# Nanobody recognition of ribonuclease VapC

The target was ribonuclease VapC from Opitutae, possibly a single domain of the protein. Every structure and binding outcome here was computed, and none was measured. Residues were numbered sequentially along each chain, not by an antibody scheme.

Target sequence: MTAHYHLDANVVLRFLRNDDPKQSPAAARLFARAKDGKVELSITAVTVAEIFYVLARIYKHARPEAASLILPLCQSAIVGVEQRHRVLDALHRVAKANVDFGDAYLAATAAEHGEQIASFDRDLQAFTDVTTVVPA

Starting nanobody: QVQLVESGGGLVQPGGSLRLSCAASGFTFSDAHMYWVRQAPGKGPEWLSHMYPGLDFAKYTDSVKGRFTISRDNAKNTLYLQMNSLKPDDTAVYYCVAKDLFEAGPDYWGQGTQVTVSS

This is the structural model for those sequences.
């Protein structure tokens, strides 16, 4: 049986940023083992959102840049991604419309179901394939 | 086997334009971080632009921002650098560089193409 790990945001951040002399190589070795089929890795949509927040708000990456850093990880067969199609759709929406991942994920969810968004947020108007309803 | 082949270099007058191409093979182009790097005589390498995989996002160093545009065509496995408003200081050998997120080992470099901006 192959060991299965659920990734936390910090492990992924050290891997993506390569910014810690001990933890970044350790994260890289974990992903290398997964690429070799020695372990299985999974990530939740909530953890993807946390990674995006840290990249955009703490490390000050532009939103499209943060999405571009995360996207190859989430497309890869190396990592099992909760709600992969929806996560990928959200990352594309972030890059195209320059919105936060949370708003993009909401739009991706509504689009997937053919349903509307209830929101006061003007940023959601960037998504022409979903209707945003402002509560009265 | 990874190959990166640059083309489109040459001699151009100040204020002119050139478009560089980089034909890539031997790796999954759409998953790669792609860069343009130049090296002028007597200087170290200058990393000019970074095209991120999978999305239409790019970054530029200050010296070329607003004048140079990086782009990629995943269907043709080709990276481009559109260079406008060229200056004598842009004279250098220009290299295409690729890095795959999950591949261990060194970055892959092309052979380079010479750009000469002559006053």

The nanobody sat against a largely helical surface. In CDR2, Y52 hydrogen-bonded to the target's E65 and K59 formed a salt bridge with it, while P53, L55 and F57 lay along the helix carrying the target's P64, S68 and P72. In CDR3, L101 and F102 covered a hydrophobic patch around the target's F15, and E103 paired with the target's K35.

Each mutant was made from, and compared with, the best design so far, called the template.

## 1. F57Y

With F57Y in place, predicted binding rose. The CDR2 tyrosine rested against the target's P64 and E65, as phenylalanine had, while the binder's K59 lost its packing against E65 but kept the salt bridge. A hydroxyl may suit these charged surroundings, although no new contact explained the gain. The mutant became the template.

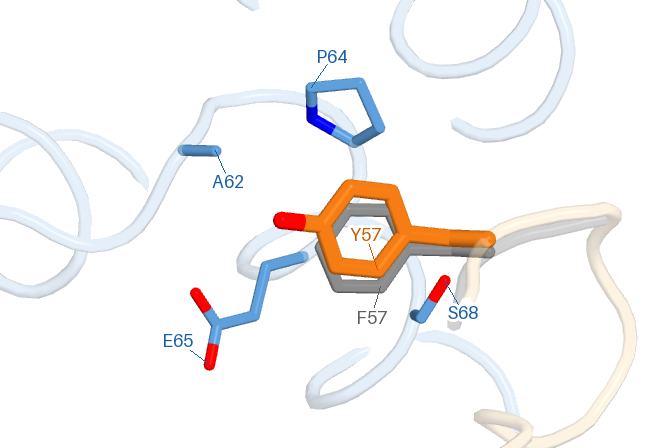
F57Y near the target's P64, E65 and S68, with the old side chain gray, the new one orange and target residues blue. These views use one predicted model apiece and draw its polar contacts as dashes; the discussion ignores those that don't recur across predictions.

## 2. G54L/K59R/L101E

Predicted affinity after G54L/K59R/L101E stood far below that of the template, and no reliable pose emerged. In the template, G54 had grazed the target's L71 and H92, K59 had paired with its E65, and L101 had touched its F15, L16 and P72. Burying a carboxylate among those last, nonpolar residues was probably costly, though no mutation was isolated.

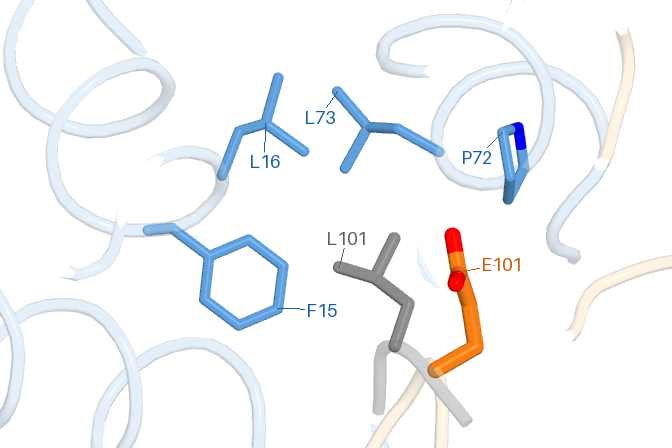
L101E laid onto the template's pose, beside the target's F15, L16, P72 and L73.

## 3. F29I/G54L

Binding affinity following F29I/G54L was predicted to be higher. Position 29, in CDR1, made no lasting target contact with either side chain. In CDR2, leucine reached the target's L71, P72 and Q75, plausibly covering surface that glycine had left open, though F29I may also have contributed. Both mutations entered the template, which shifted suspicion for the previous loss toward K59R and L101E.

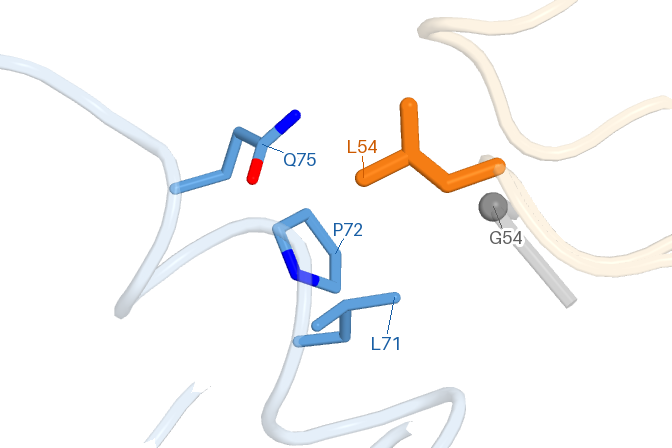
G54L beside the target's L71, P72 and Q75.

## 4. P53R/L101Y

The P53R/L101Y mutant had a much lower predicted affinity than the template and could not be placed with confidence. P53 had leaned on the target's P72, and L101 had by now nestled among its F15, L16, P72 and L73. A long, charged arginine or a bulky phenol could each have disrupted this nonpolar fit.

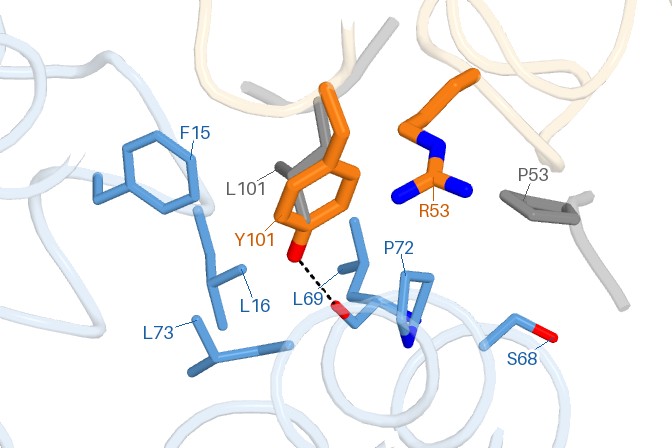
P53R and L101Y with the target's F15, L16, S68, L69, P72 and L73.

## 5. L101I

Carrying L101I, the nanobody was expected to bind far less readily, and its position became uncertain. Isoleucine matches leucine in size and hydrophobicity but branches closer to the backbone. This lone mutation therefore suggested that the site formed by the target's F15, L16, P72 and L73 selected for shape as well as nonpolar character.

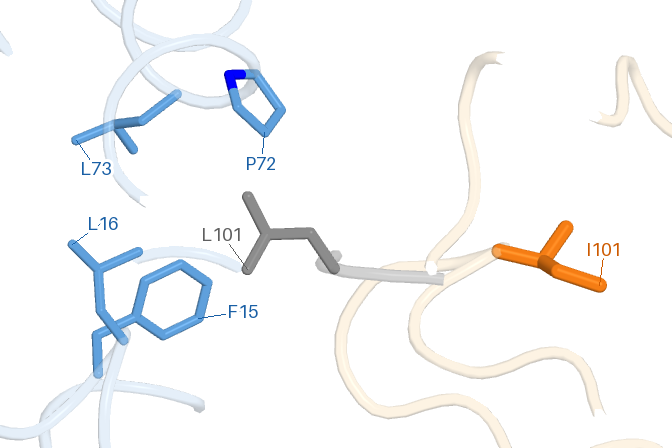
L101I laid onto the template's pose, among the target's F15, L16, P72 and L73.

## 6. K59R/F102Y

Against the target, K59R/F102Y made for a much worse predicted binder, without a dependable pose. Arginine kept the charge that had paired K59 with the target's E65, but changed its geometry. Tyrosine added a hydroxyl where F102 had sat among the target's F15, F31, L73, S76 and I78, a mostly hydrophobic pocket. Either change could have been responsible.

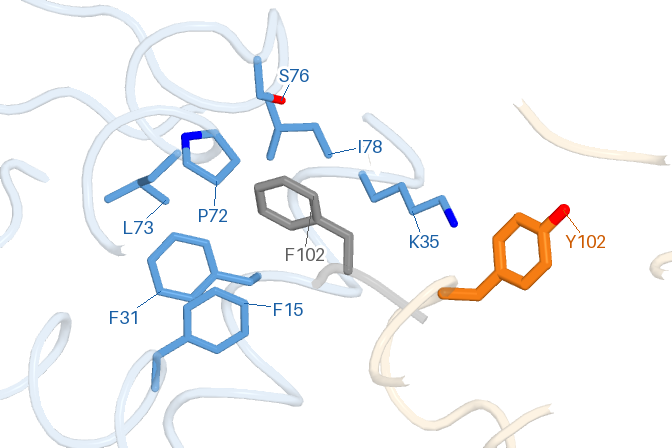
F102Y laid onto the template's pose, near the target's F15, F31, L73, S76 and I78.

## 7. L55Y/Y57H

With L55Y/Y57H in place, computed binding fell sharply, and no clear binding mode remained. L55 had lain against the target's S68, L71, H92 and A95, where tyrosine may have been too large. Histidine also offered a smaller, more polar ring to the target's P64 and E65.

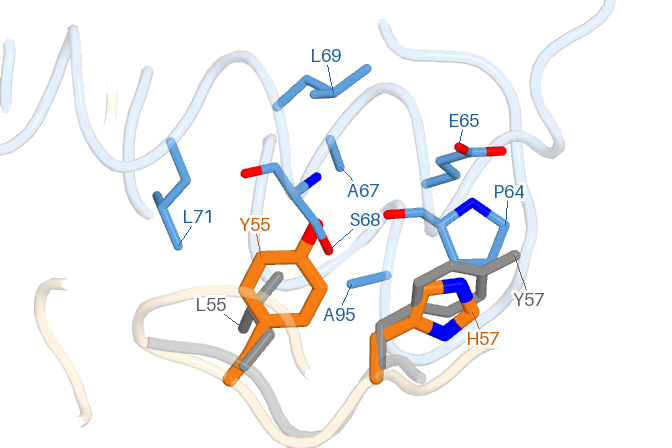
L55Y and Y57H laid onto the template's pose, near the target's P64, E65, S68, L71 and A95.

## 8. L54W

Modelled affinity after L54W stood far below that of the template, with the placement left in doubt. Leucine had fitted against the target's L71, P72 and Q75. As the only change, the large, rigid indole accounted for the loss, probably by exceeding the room there.

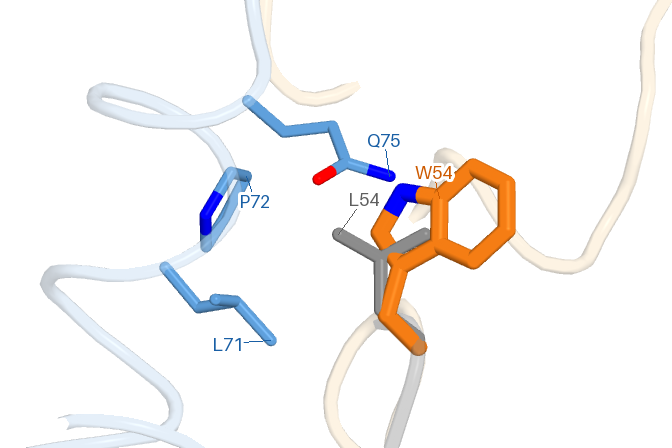
L54W laid onto the template's pose, beside the target's L71, P72 and Q75.

## 9. L54P/Y57G/F102W

Predicted affinity following L54P/Y57G/F102W turned out much lower, and the complex was poorly defined. Proline constrained the CDR2 backbone at position 54, glycine removed the ring that had covered the target's P64, and tryptophan enlarged the group facing its F15 and F31. Their effects could not be separated.

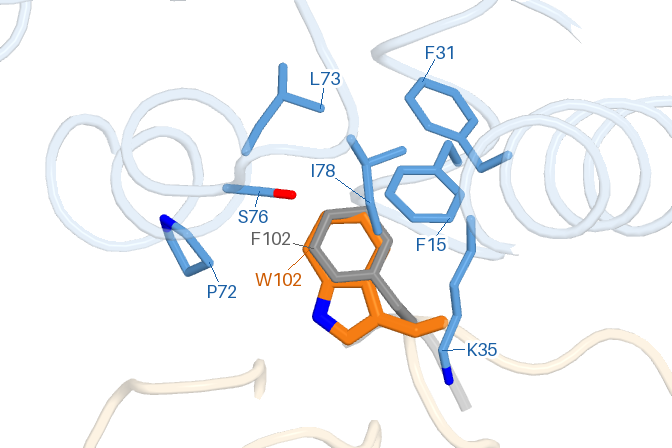
F102W with the target's F15, F31, L73, S76 and I78.

## 10. L54F/F102L

The L54F/F102L mutant fell well short of the template in predicted affinity and lacked a trustworthy pose. The exchange preserved overall composition, but phenylalanine may have crowded the target's L71 and P72, while leucine may have underfilled the pocket by its F15 and F31.

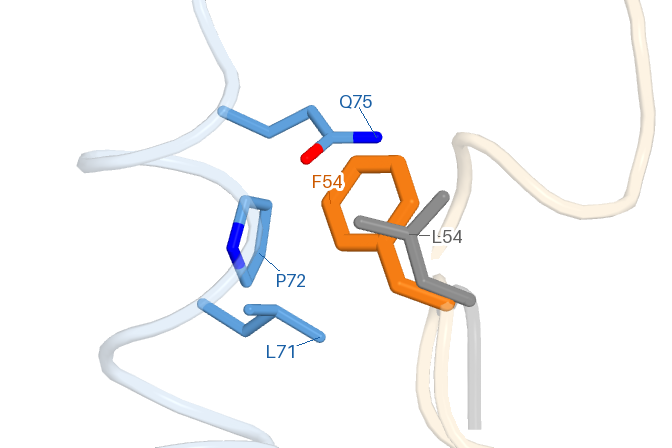
L54F laid onto the template's pose, beside the target's L71, P72 and Q75.

## 11. P53L/Y57H

Bearing P53L/Y57H, the nanobody was predicted to bind much less readily, in no settled orientation. Leucine replaced the ring that had met the target's P72 and presumably stiffened CDR2. Histidine again replaced tyrosine by the target's P64 and E65, but having never appeared alone, it could not be singled out.

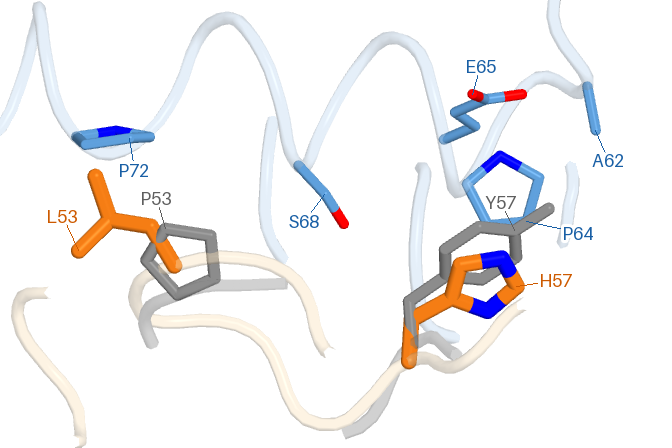
P53L and Y57H laid onto the template's pose, near the target's P64, E65, S68 and P72.

## 12. Y52W/F102M/E103F

Y52W/F102M/E103F made for a far poorer predicted binder, whose contacts could not be assigned. The mutations removed the hydroxyl of Y52, which had hydrogen-bonded to the target's E65, the ring of F102 from its pocket, and the charge pairing E103 with the target's K35. Any of these losses might have mattered.

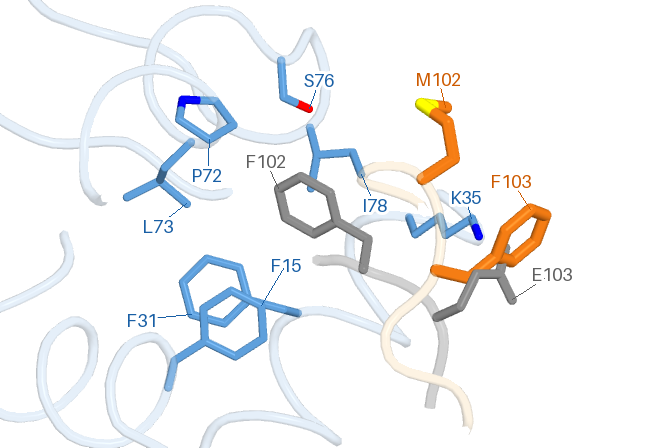
F102M and E103F laid onto the template's pose, near the target's F15, F31, K35 and I78.

## 13. Y52P/Y57R/F102E

With Y52P/Y57R/F102E in place, predicted binding dropped steeply, leaving no credible pose. Both CDR2 tyrosines beside the target's E65 were gone, and a carboxylate replaced the ring facing its F15, F31 and I78. Any attraction between arginine and the target's E65 was apparently insufficient to compensate.

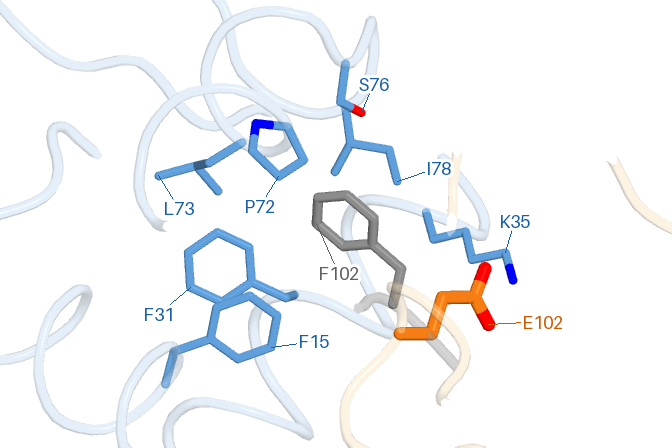
F102E laid onto the template's pose, near the target's F15, F31, L73 and I78.

## 14. Y52L

Computed affinity after Y52L stood far below that of the template, and the pose was unresolved. Tyrosine had both hydrogen-bonded to the target's E65 and pressed against its E65, S68 and L69. Leucine lacks the hydroxyl and the flat ring, so this single mutation suggested that one or both were needed.

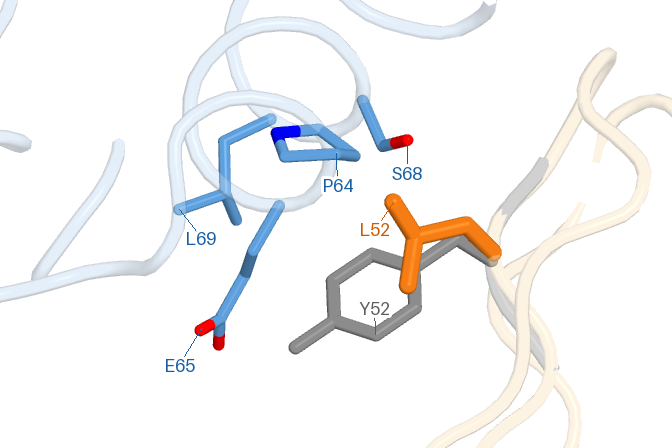
Y52L laid onto the template's pose, beside the target's P64, E65, S68 and L69.

## 15. Y52R/L101Y/F102S

Affinity following Y52R/L101Y/F102S was predicted to be much lower, with no convincing arrangement of the chains. Arginine displaced the tyrosine at the target's E65, while CDR3 presented a larger residue at 101 and a small polar one at 102. Both CDRs had probably lost their fit.

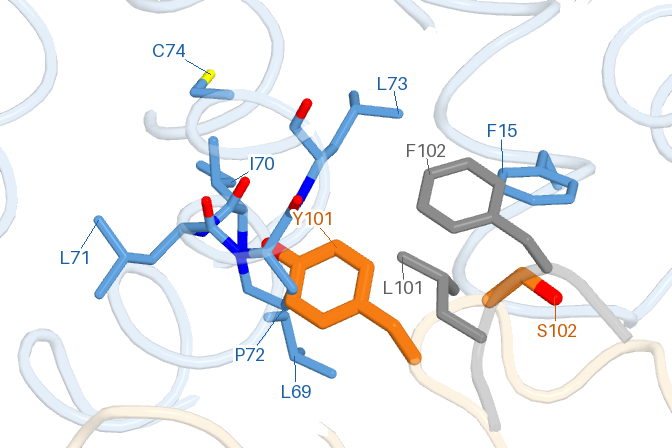
L101Y and F102S laid onto the template's pose, near the target's F15, L69, P72 and L73.

## 16. S30N/L55T/P106L

The S30N/L55T/P106L mutant far exceeded the template in predicted affinity. Positions 30 in CDR1 and 106 in CDR3 had no persistent target contact before or after. At 55, threonine gave up leucine's contacts with the target's L71 and H92, stayed against its S68 and A95, and gained a hydrogen bond to S68.

Matching a hydroxyl to serine was a plausible source of the gain, but the other mutations could have acted through loop conformation. All three were carried forward.

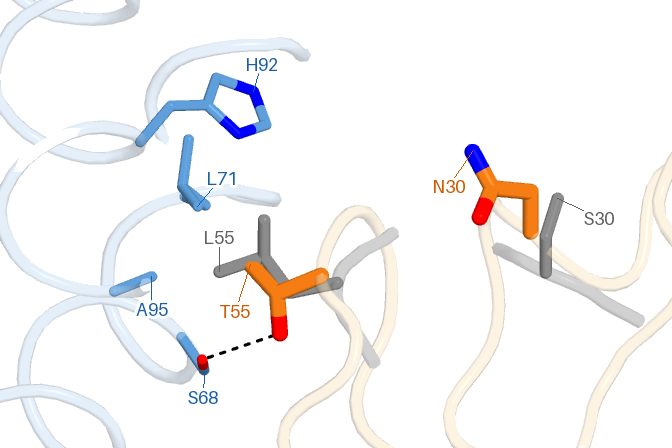
S30N and L55T, with the target's S68, L71, H92 and A95.

## 17. H33E/A104P/D107E

Given H33E/A104P/D107E, the nanobody was expected to bind about as before. Positions 33 in CDR1 and 107 in CDR3 still made no stable target contact, and the new CDR3 proline only brushed the target's A28. These peripheral changes apparently mattered little, and the template was retained.

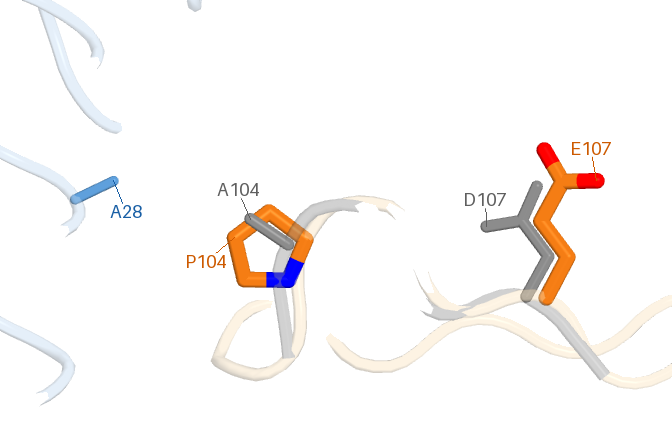
A104P and D107E, with the target's A28.

## What the target asked of a binder

The best design was mutant 16, carrying F29I/S30N/G54L/L55T/F57Y/P106L. Its interface was confidently modelled, and it was predicted to bind far better than the starting nanobody.

Final nanobody: QVQLVESGGGLVQPGGSLRLSCAASGFTINDAHMYWVRQAPGKGPEWLSHMYPLTDYAKYTDSVKGRFTISRDNAKNTLYLQMNSLKPDDTAVYYCVAKDLFEAGLDYWGQGTQVTVSS

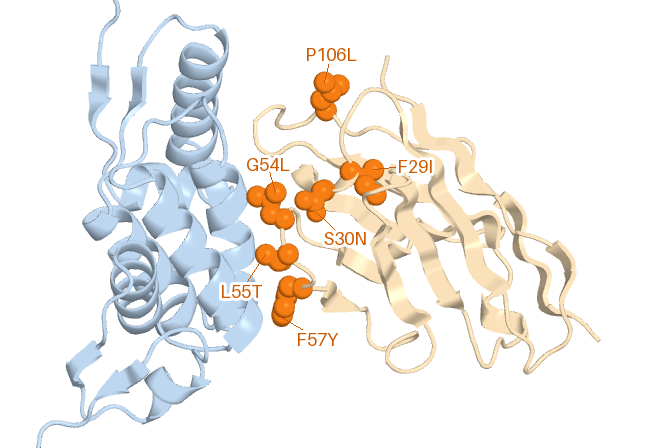
The final complex, with the target pale blue, the binder pale orange and side chains that differ from the start as orange spheres.

In CDR2, the predictions favored tyrosines at 52 and 57 and lysine at 59, gathered around the target's E65. They favored proline at 53 and a medium-sized aliphatic residue, leucine, at 54, both against the target's P72, and a small hydroxyl-bearing threonine at 55, facing its S68. In CDR3, they favored leucine at 101 and phenylalanine at 102 on the hydrophobic patch around the target's F15, with glutamate at 103 opposite its K35.

The clearest changes to avoid were those tested alone: removing the phenol at 52, putting tryptophan at 54 and shifting the branch point at 101. Added bulk at 55, charge in the hydrophobic patch and replacements at 53, 59, 102 or 103 were also disfavored, though only in combinations. Overall, the predictions favored preserving the closely fitted core and matching the size and polarity of residues 54, 55 and 57 to the helical surface they faced.